# A helical minibinder against ribosomal protein L6

The target is 50S ribosomal protein L6 from a Candidatus Woesearchaeota archaeon: MEKKKLKLDREVKIPSGVDVVIDNYMLKFKGPKGEVIKDFTNPRLIITKKDNAISISSPMQKQTKRDKMFINTCVSIINGLILGVLNGYEAKMKICSGHFPMAVSIDNKIFVVKNFLGEKVPRKIGLFEGVNVKLDGEIVKLSGCDKEKVGLAASIIERLCKIKNRDLRVFQDGIWITQKAHEVKNG

The starting binder has 90 residues: YIIEEVVRKLRKISKNKKEVEKFFRELLREFEGRNTWIYNFIQVLLVAIENDDDDEEEILKILSKMISLSSRESREEIREILEEILKLLK

Modelled complex:
């Protein structure tokens, strides 16, 4: 009996200005805003480059709804990374302090918060490669080619200053996300 | 999977809390400037221990995202650290 292959195969066109190199499941994207490398390792996926496109398919003879989800997710991530190296992603946060002005700094790729609610031990997190953080007064600007990394960095910074007691009516100190990670549009 | 077990046990810990916190701070010193993914993973866990009213689901989403975005080598080392933490919690 002839087995019919479901038409789950998807193709992502590589726009001009973007170069993609595939090494097994490691995809490297290069564009005007930088470059990013992503690991797409998944034995239920086949990812190849054909001319000016990336082809994503399933190696399984019998394809399921999960295989369709894997392919669609892969396509979505690839499209997001292409947009990232073309236009970039950015997020914004606001530094909020009351009577204990916190001192926020970036020291050798370490994000440092001193004097949070008068604490003597600084709170620290490391900055991921490919995520740039810029301090502009009380605004923290995050940018990068990988939306997920930019968003993750913002989330970790926000949680870094989590208040032990939940009474936010008394203490609203922290570093809060004001703009989630989004594509920078060219105007 | 192992992340969920660790988070659940850490948030219920009472007797060995100081000992576990000391272990985490030693890990933070070891990995500062050397492996951002491991450092940040441990830092998120430490904040979760210190804040009983944190949303466990949100913590797990952040930790899972860190695992998915990190290198294979970092994921393997994090797994080893998590296994060591589980031994301390037994």
């Amino acid at each position: 009996m002839e087995k019919k292959k479901l038409k789950l195969d998807r193709e992502v066109k590589i726009p001009s200005g973007v170069d993609v190199v595939i090494d097994n499941y490691m995809l490297k994207f290069k564009g005007p805003k930088g470059e990013v490398i992503k690991d797409f390792t998944n034995p239920r996926l086949i990812i190849t480059k054909k001319d000016n496109a990336i082809s994503i398919s399933s190696p399984m003879q019998k394809q399921t709804k999960r295989d369709k989800m894997f392919i669609n997710t892969c396509v979505s991530i690839i499209n997001g990374l292409i947009l990232g190296v073309l236009n970039g992603y950015e997020a914004k946060m606001k530094i909020c302090s009351g009577h204990f002005p916190m001192a926020v700094s970036i020291d050798n790729k370490i994000f440092v918060v001193k004097n949070f609610l008068g604490e003597k031990v600084p709170r620290k997190i490391g900055l991921f490669e490919g995520v740039n953080v810029k301090l502009d007064g009380e605004i923290v600007k995050l940018s990068g080619c990988d939306k997920e990394k930019v968003g993750l960095a913002a989330s970790i910074i926000e949680r870094l200053c989590k208040i032990k007691n939940r009474d936010l009516r008394v203490f609203q100190d922290g570093i809060w996300i004001t703009q989630k990670a989004h594509e920078v549009k060219n105007g | 999977y192992i992340i969920e077990e660790v988070v659940r046990k850490l948030r219920k810990i009472s007797k060995n809390k100081k000992e576990v916190e000391k272990f985490f701070r030693e890990l933070l010193r070891e990995f500062e400037g050397r492996n951002t993914w491991i450092y940040n993973f441990i830092q998120v866990l430490l904040v979760a221990i210190e804040n009983d009213d944190d949303d466990e689901e949100e913590i797990l989403k952040i930790l899972s995202k860190m695992i998915s975005l990190s290198s294979r080598e970092s994921r393997e080392e994090i797994r080893e650290i998590l296994e060591e933490i589980l031994k301390l919690l037994k």

## The site

The binder's third and fourth helices face a target strand and loop running from Lys124 to Phe128, and a target helix bearing Glu148, Leu152, Ile156, Arg159 and Leu160. Nonpolar side chains and exposed backbone occupy the middle, with charges around the rim. Below, edited positions belong to the binder, and residues numbered above 90 to the target.

All structures are modelled, and their effects on binding are predicted rather than measured. Each mutant is compared with the baseline, the best design so far, initially the starting binder.

## N40F/D54F/E58W

This mutant's affinity is estimated to be far lower than the baseline's, and it finds no reliable pose. In the baseline, Asn40 hydrogen-bonds to the Gly126 backbone, Asp54 pairs with Arg159 and Lys162, and Glu58 with Arg159. The aromatic replacements are bulkier and cannot form those salt bridges.

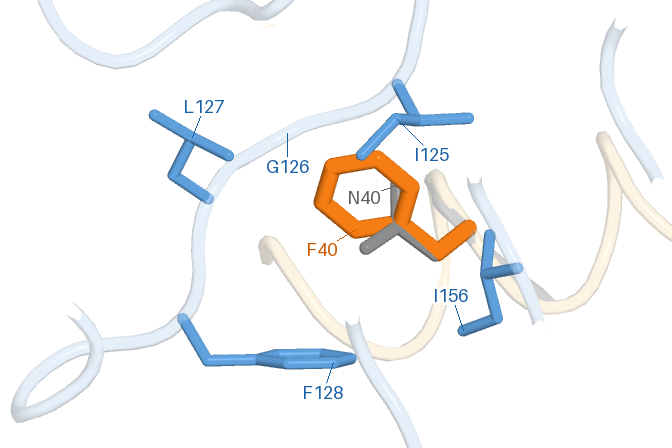
N40F, overlaid on the earlier pose near target Gly126 and Phe128, with the old side chain gray, the new one orange and target residues blue. Each close-up shows one of several predicted models, with close polar atoms joined by dashes; the text goes by what most predictions agree on, which may be fewer bonds.

## N40W/E50D/N51I/I59Y

With these edits, the binder is predicted to bind much more loosely, with no dependable placement. Glu50 and Ile59 only graze the target, whereas Asn40 and Asn51 hydrogen-bond to the backbones of Gly126 and Lys164. Replacing both amides plausibly removes polar anchors.

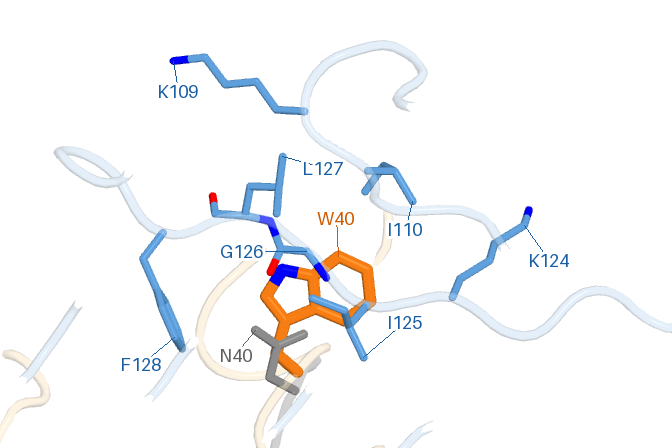
N40W, overlaid on the earlier pose beside target Lys124 through Phe128.

## G33A/Y39F/Q43F

The modelled grip is looser than before. Ala33 makes no lasting contact, and Phe39 keeps tyrosine's packing on Lys124 and Ile125. Phe43 lies against Ile125 and Leu160 but gives up glutamine's hydrogen bond to the Lys124 backbone. Asn40 and Val44 also lose packing, suggesting that the ring fits imperfectly.

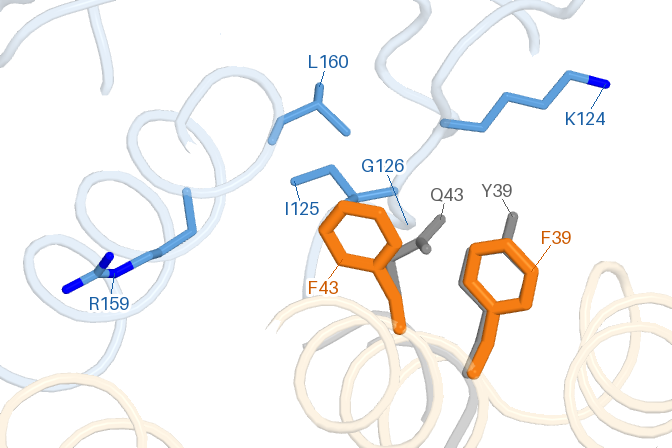
Q43F and Y39F with target Lys124, Ile125 and Leu160.

## Y39V/Q43E/K65R

According to the model, these edits likely diminish binding greatly. Val39 no longer reaches Lys124 and Ile125, and Glu43, normally unable to donate a hydrogen bond, only brushes Lys124. Arg65 trades a salt bridge with Glu148 for a hydrogen bond to Ser155. Binder Glu32 also loses its pairing with Lys124, so the hold on the strand appears weakened.

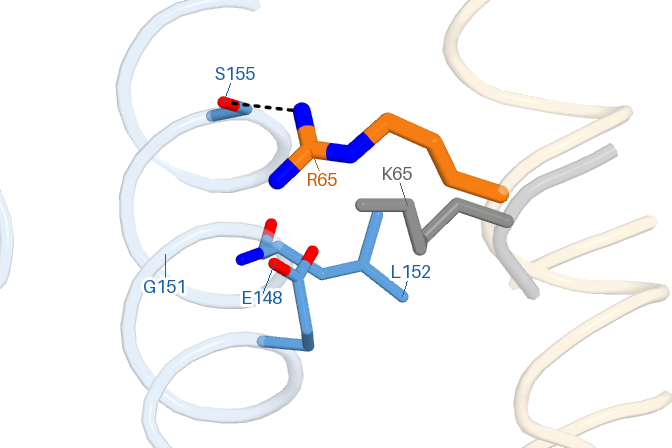
K65R with target Glu148, Leu152 and Ser155.

## N40H/K65E/M66N

Estimated affinity falls far below the baseline's, and no convincing pose emerges. The edits replace the amide bound to Gly126, reverse the charge facing Glu148, and put a polar group where Met66 covers Leu152 and Ile156. Their separate costs are unknown.

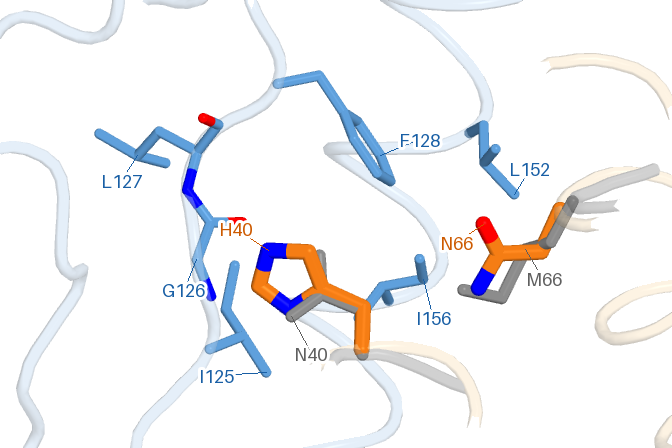
N40H and M66N, overlaid on the earlier pose near target Gly126, Leu152 and Ile156.

## I13M/T36A/M66I

Once these edits are made, the binder is expected to bind more tightly, and this mutant becomes the baseline. Position 13 stays off the interface. Ala36 keeps threonine's contacts with Gly126 and Phe128 but leaves Leu127, while Ile66 covers Leu152 and Ile156 as methionine did. Binder Glu32 now reaches Ile110 and Asn40 reaches Ile156, although Trp37 leaves Leu152. The more compact side chains may let the helices settle closer.

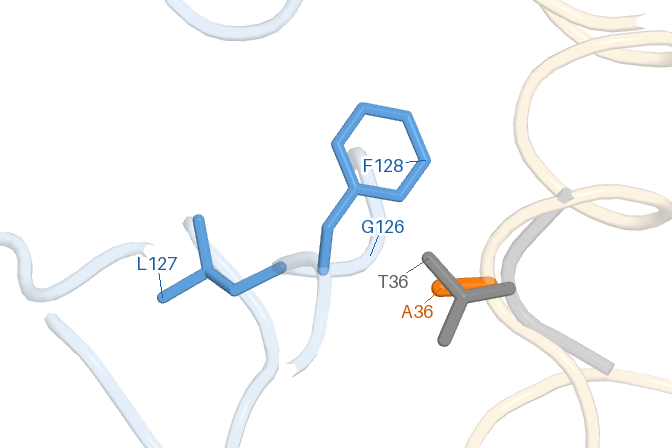
T36A with target Gly126, Leu127 and Phe128.

## E32D/A36Y/N40L/E58Q

The predicted grip is far looser, and the binder has no well-defined position. Asp32 shortens the side chain that pairs with Lys124, and Gln58 removes a charge facing Arg159. Near Gly126, Tyr36 adds bulk and Leu40 removes a hydrogen-bonding group, perhaps spoiling a close fit.

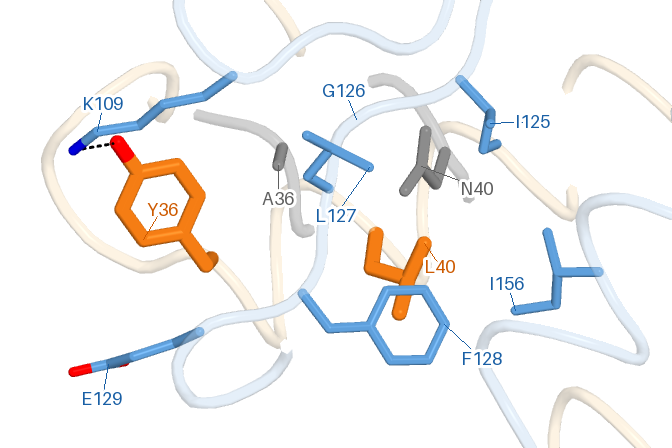
N40L and A36Y with target Gly126, Phe128 and Ile156.

## W37A/N40M/I66W

The model suggests that binding is greatly diminished, and offers no trustworthy pose. Ala37 removes the ring resting on Phe128 and Lys149, Met40 lacks asparagine's amide, and Trp66 may crowd Leu152 and Ile156. All three disturb the center of the interface.

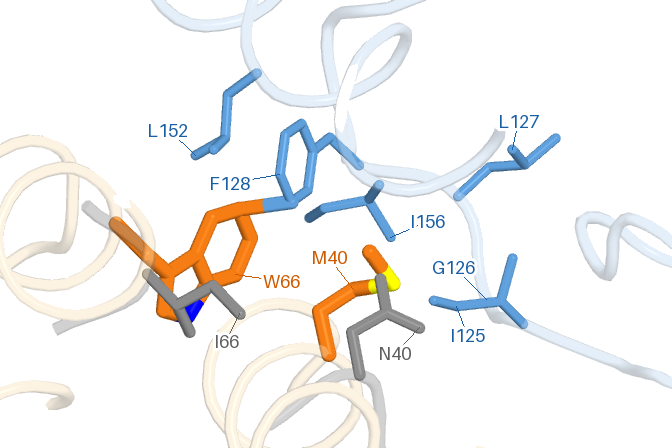
N40M and I66W with target Gly126, Leu152 and Ile156.

## Y39R/N40H/E58V/L69I

Affinity is estimated to be much lower, again without a credible pose. Arg39 brings positive charge where tyrosine lay on Lys124, and His40 alters the partner of Gly126. Val58 cannot pair with Arg159, and Ile69 reshapes the contact with Glu148, Lys149 and Leu152. No single cause can be isolated.

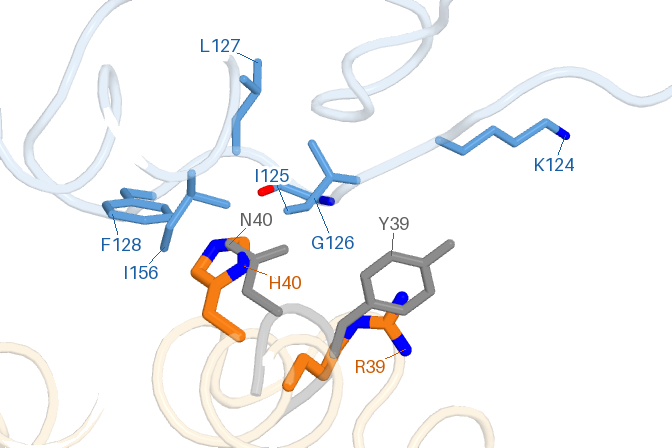
N40H and Y39R with target Lys124, Ile125 and Gly126.

## V47Y/K65E/S68R/L89A

With these edits adopted, the binder is predicted to bind more tightly, and they join the baseline. Where Val47 only grazed Arg159, tyrosine spreads over Arg159, Leu160 and Lys162; an aromatic ring suits both leucine and the long stems of basic side chains. Arg68 forms a salt bridge with Glu148, which serine did not contact. Glu65 still touches Leu152 but puts a like charge near Glu148, perhaps offset by Arg68. Position 89 remains outside the interface. Tyr47 and Arg68 are the likeliest contributors, though neither is tested alone.

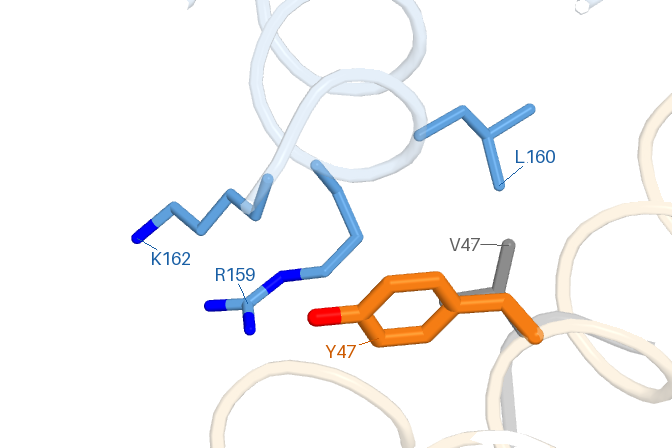
V47Y with target Arg159, Leu160 and Lys162.

## E32F/Y39F/N40L/E58Q

The computed grip is much looser than the baseline's. Phe32 and Gln58 keep their packing but lose the salt bridges to Lys124 and Arg159. Phe39 retains only Gly126. Leu40 adds contact with Phe128 yet forfeits the backbone hydrogen bond, so nonpolar contact seems a poor substitute for these polar links taken together.

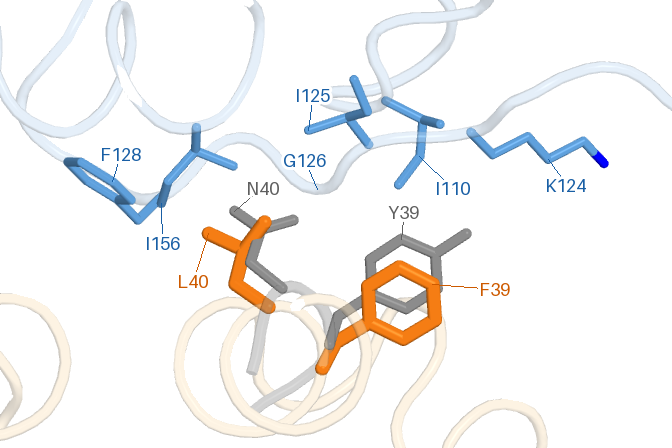
N40L and Y39F with target Lys124, Gly126 and Phe128.

## F24L/Q43A/Y47H/E58K

By the model's account, these edits likely leave binding about the same, and the baseline stands. Position 24 is away from the target. Ala43 exchanges the Lys124 hydrogen bond for packing on Leu160, and Lys58 replaces a salt bridge to Arg159 with like charge. His47 keeps tyrosine's contacts and adds a hydrogen bond to the Arg159 backbone, while binder Asn51 gains one to Lys164. These gains may balance the losses; neither Gln43 nor Glu58 appears indispensable.

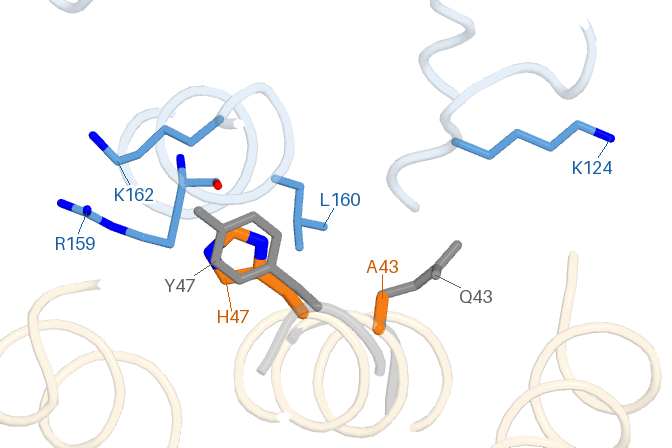
Y47H and Q43A with target Lys124, Arg159, Leu160 and Lys162.

## E50D/I59W/L69V

This mutant's estimated affinity is lower than the baseline's. Asp50 skims Lys164 as glutamate did, Trp59 just reaches Arg159, and Val69 keeps leucine's partners, Glu148 and Leu152. The contacts do not explain the decline, although all three replacements favor helix less than the originals or add considerable bulk.

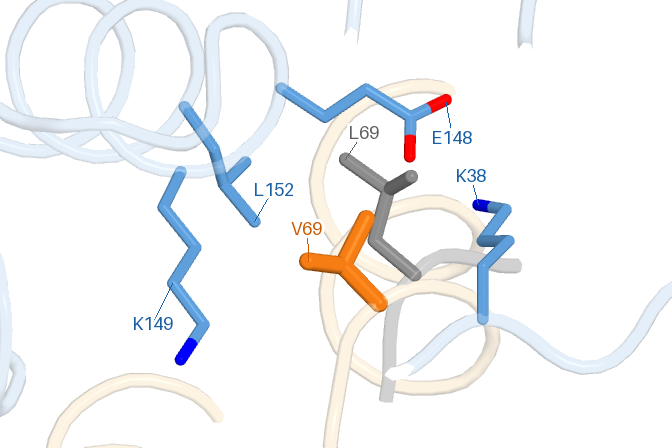
L69V with target Glu148, Lys149 and Leu152.

## A36I/Y39A/E58I/I59P

Carrying these edits, the binder is expected to bind far more loosely, and its pose shifts. Ile36 keeps Gly126 but exchanges Phe128 for Glu129. Ala39 loses tyrosine's hold on the strand, and Ile58 leaves Arg159. Position 59 makes no steady contact either way, but proline may distort the fourth helix.

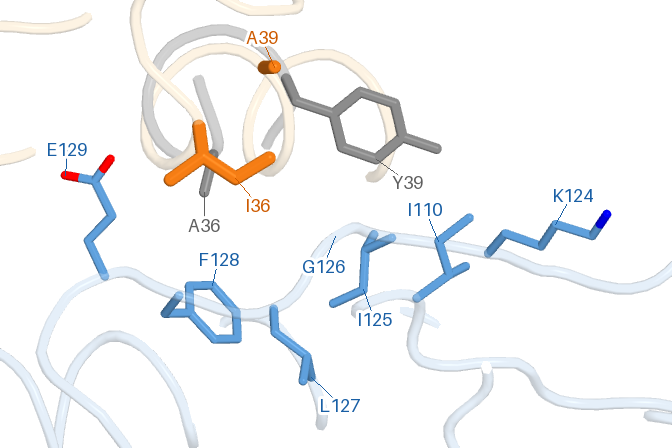
A36I and Y39A with target Lys124 through Glu129.

## A36K/E58Q/L69F

The predicted grip is far looser than before. Lys36 adds contact with Leu127, Phe69 extends to Asp146 and Lys149, and Gln58 swaps its salt bridge to Arg159 for a hydrogen bond. Meanwhile binder Tyr39, Asn40 and Tyr47 each lose a contact, suggesting that the larger side chains displace their neighbors.

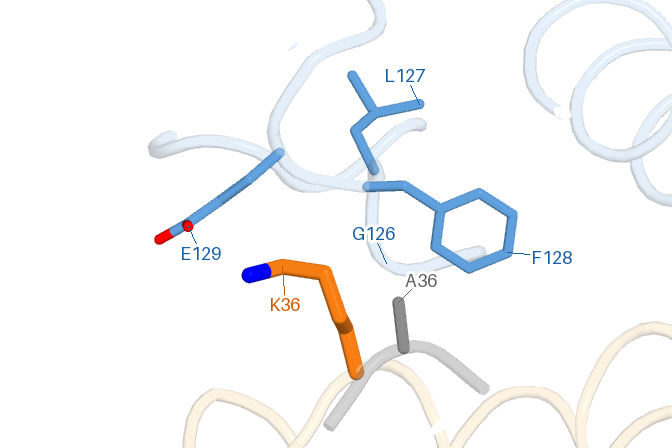
A36K with target Gly126, Leu127 and Phe128.

## The final design

The best design combines I13M/T36A/M66I with V47Y/K65E/S68R/L89A. It is predicted to bind better than the starting binder, with a confidently modelled interface.

Its sequence is: YIIEEVVRKLRKMSKNKKEVEKFFRELLREFEGRNAWIYNFIQVLLYAIENDDDDEEEILKILSEIIRLSSRESREEIREILEEILKLAK

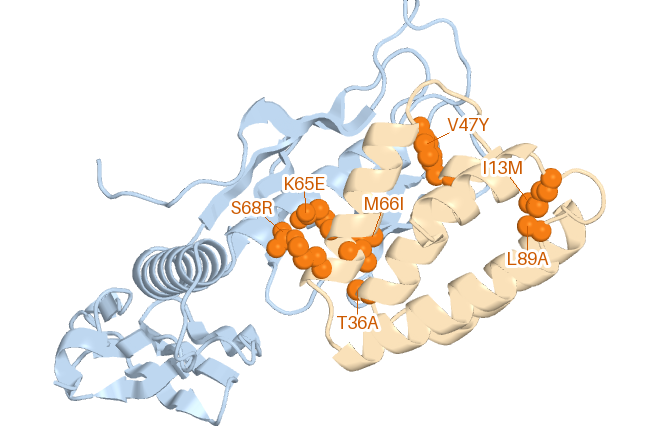
The final complex, with the target pale blue, the binder pale orange and side chains changed from the start as orange spheres.

## What this target wants

Along the target's strand and loop, the predictions favor a small residue at binder position 36, tryptophan at 37 against Phe128, tyrosine at 39 over Lys124 and Ile125, and asparagine at 40 for the Gly126 backbone. Every mutant replacing Asn40 is predicted to bind far worse, although each carries other edits too.

Along the target's helix, they favor medium-sized aliphatic residues at 66 and 69 over Leu152, and tyrosine, or possibly histidine, at 47 across Arg159, Leu160 and Lys162. Complementary charges complete the rim: Glu32 for Lys124, Arg68 for Glu148, and Asp55 and Glu58 for Arg159, though these last two pairings appear negotiable.

The predictions argue against bulk at 36, short side chains at 39, proline within the fourth helix, and trading the amide at 40 for extra nonpolar surface.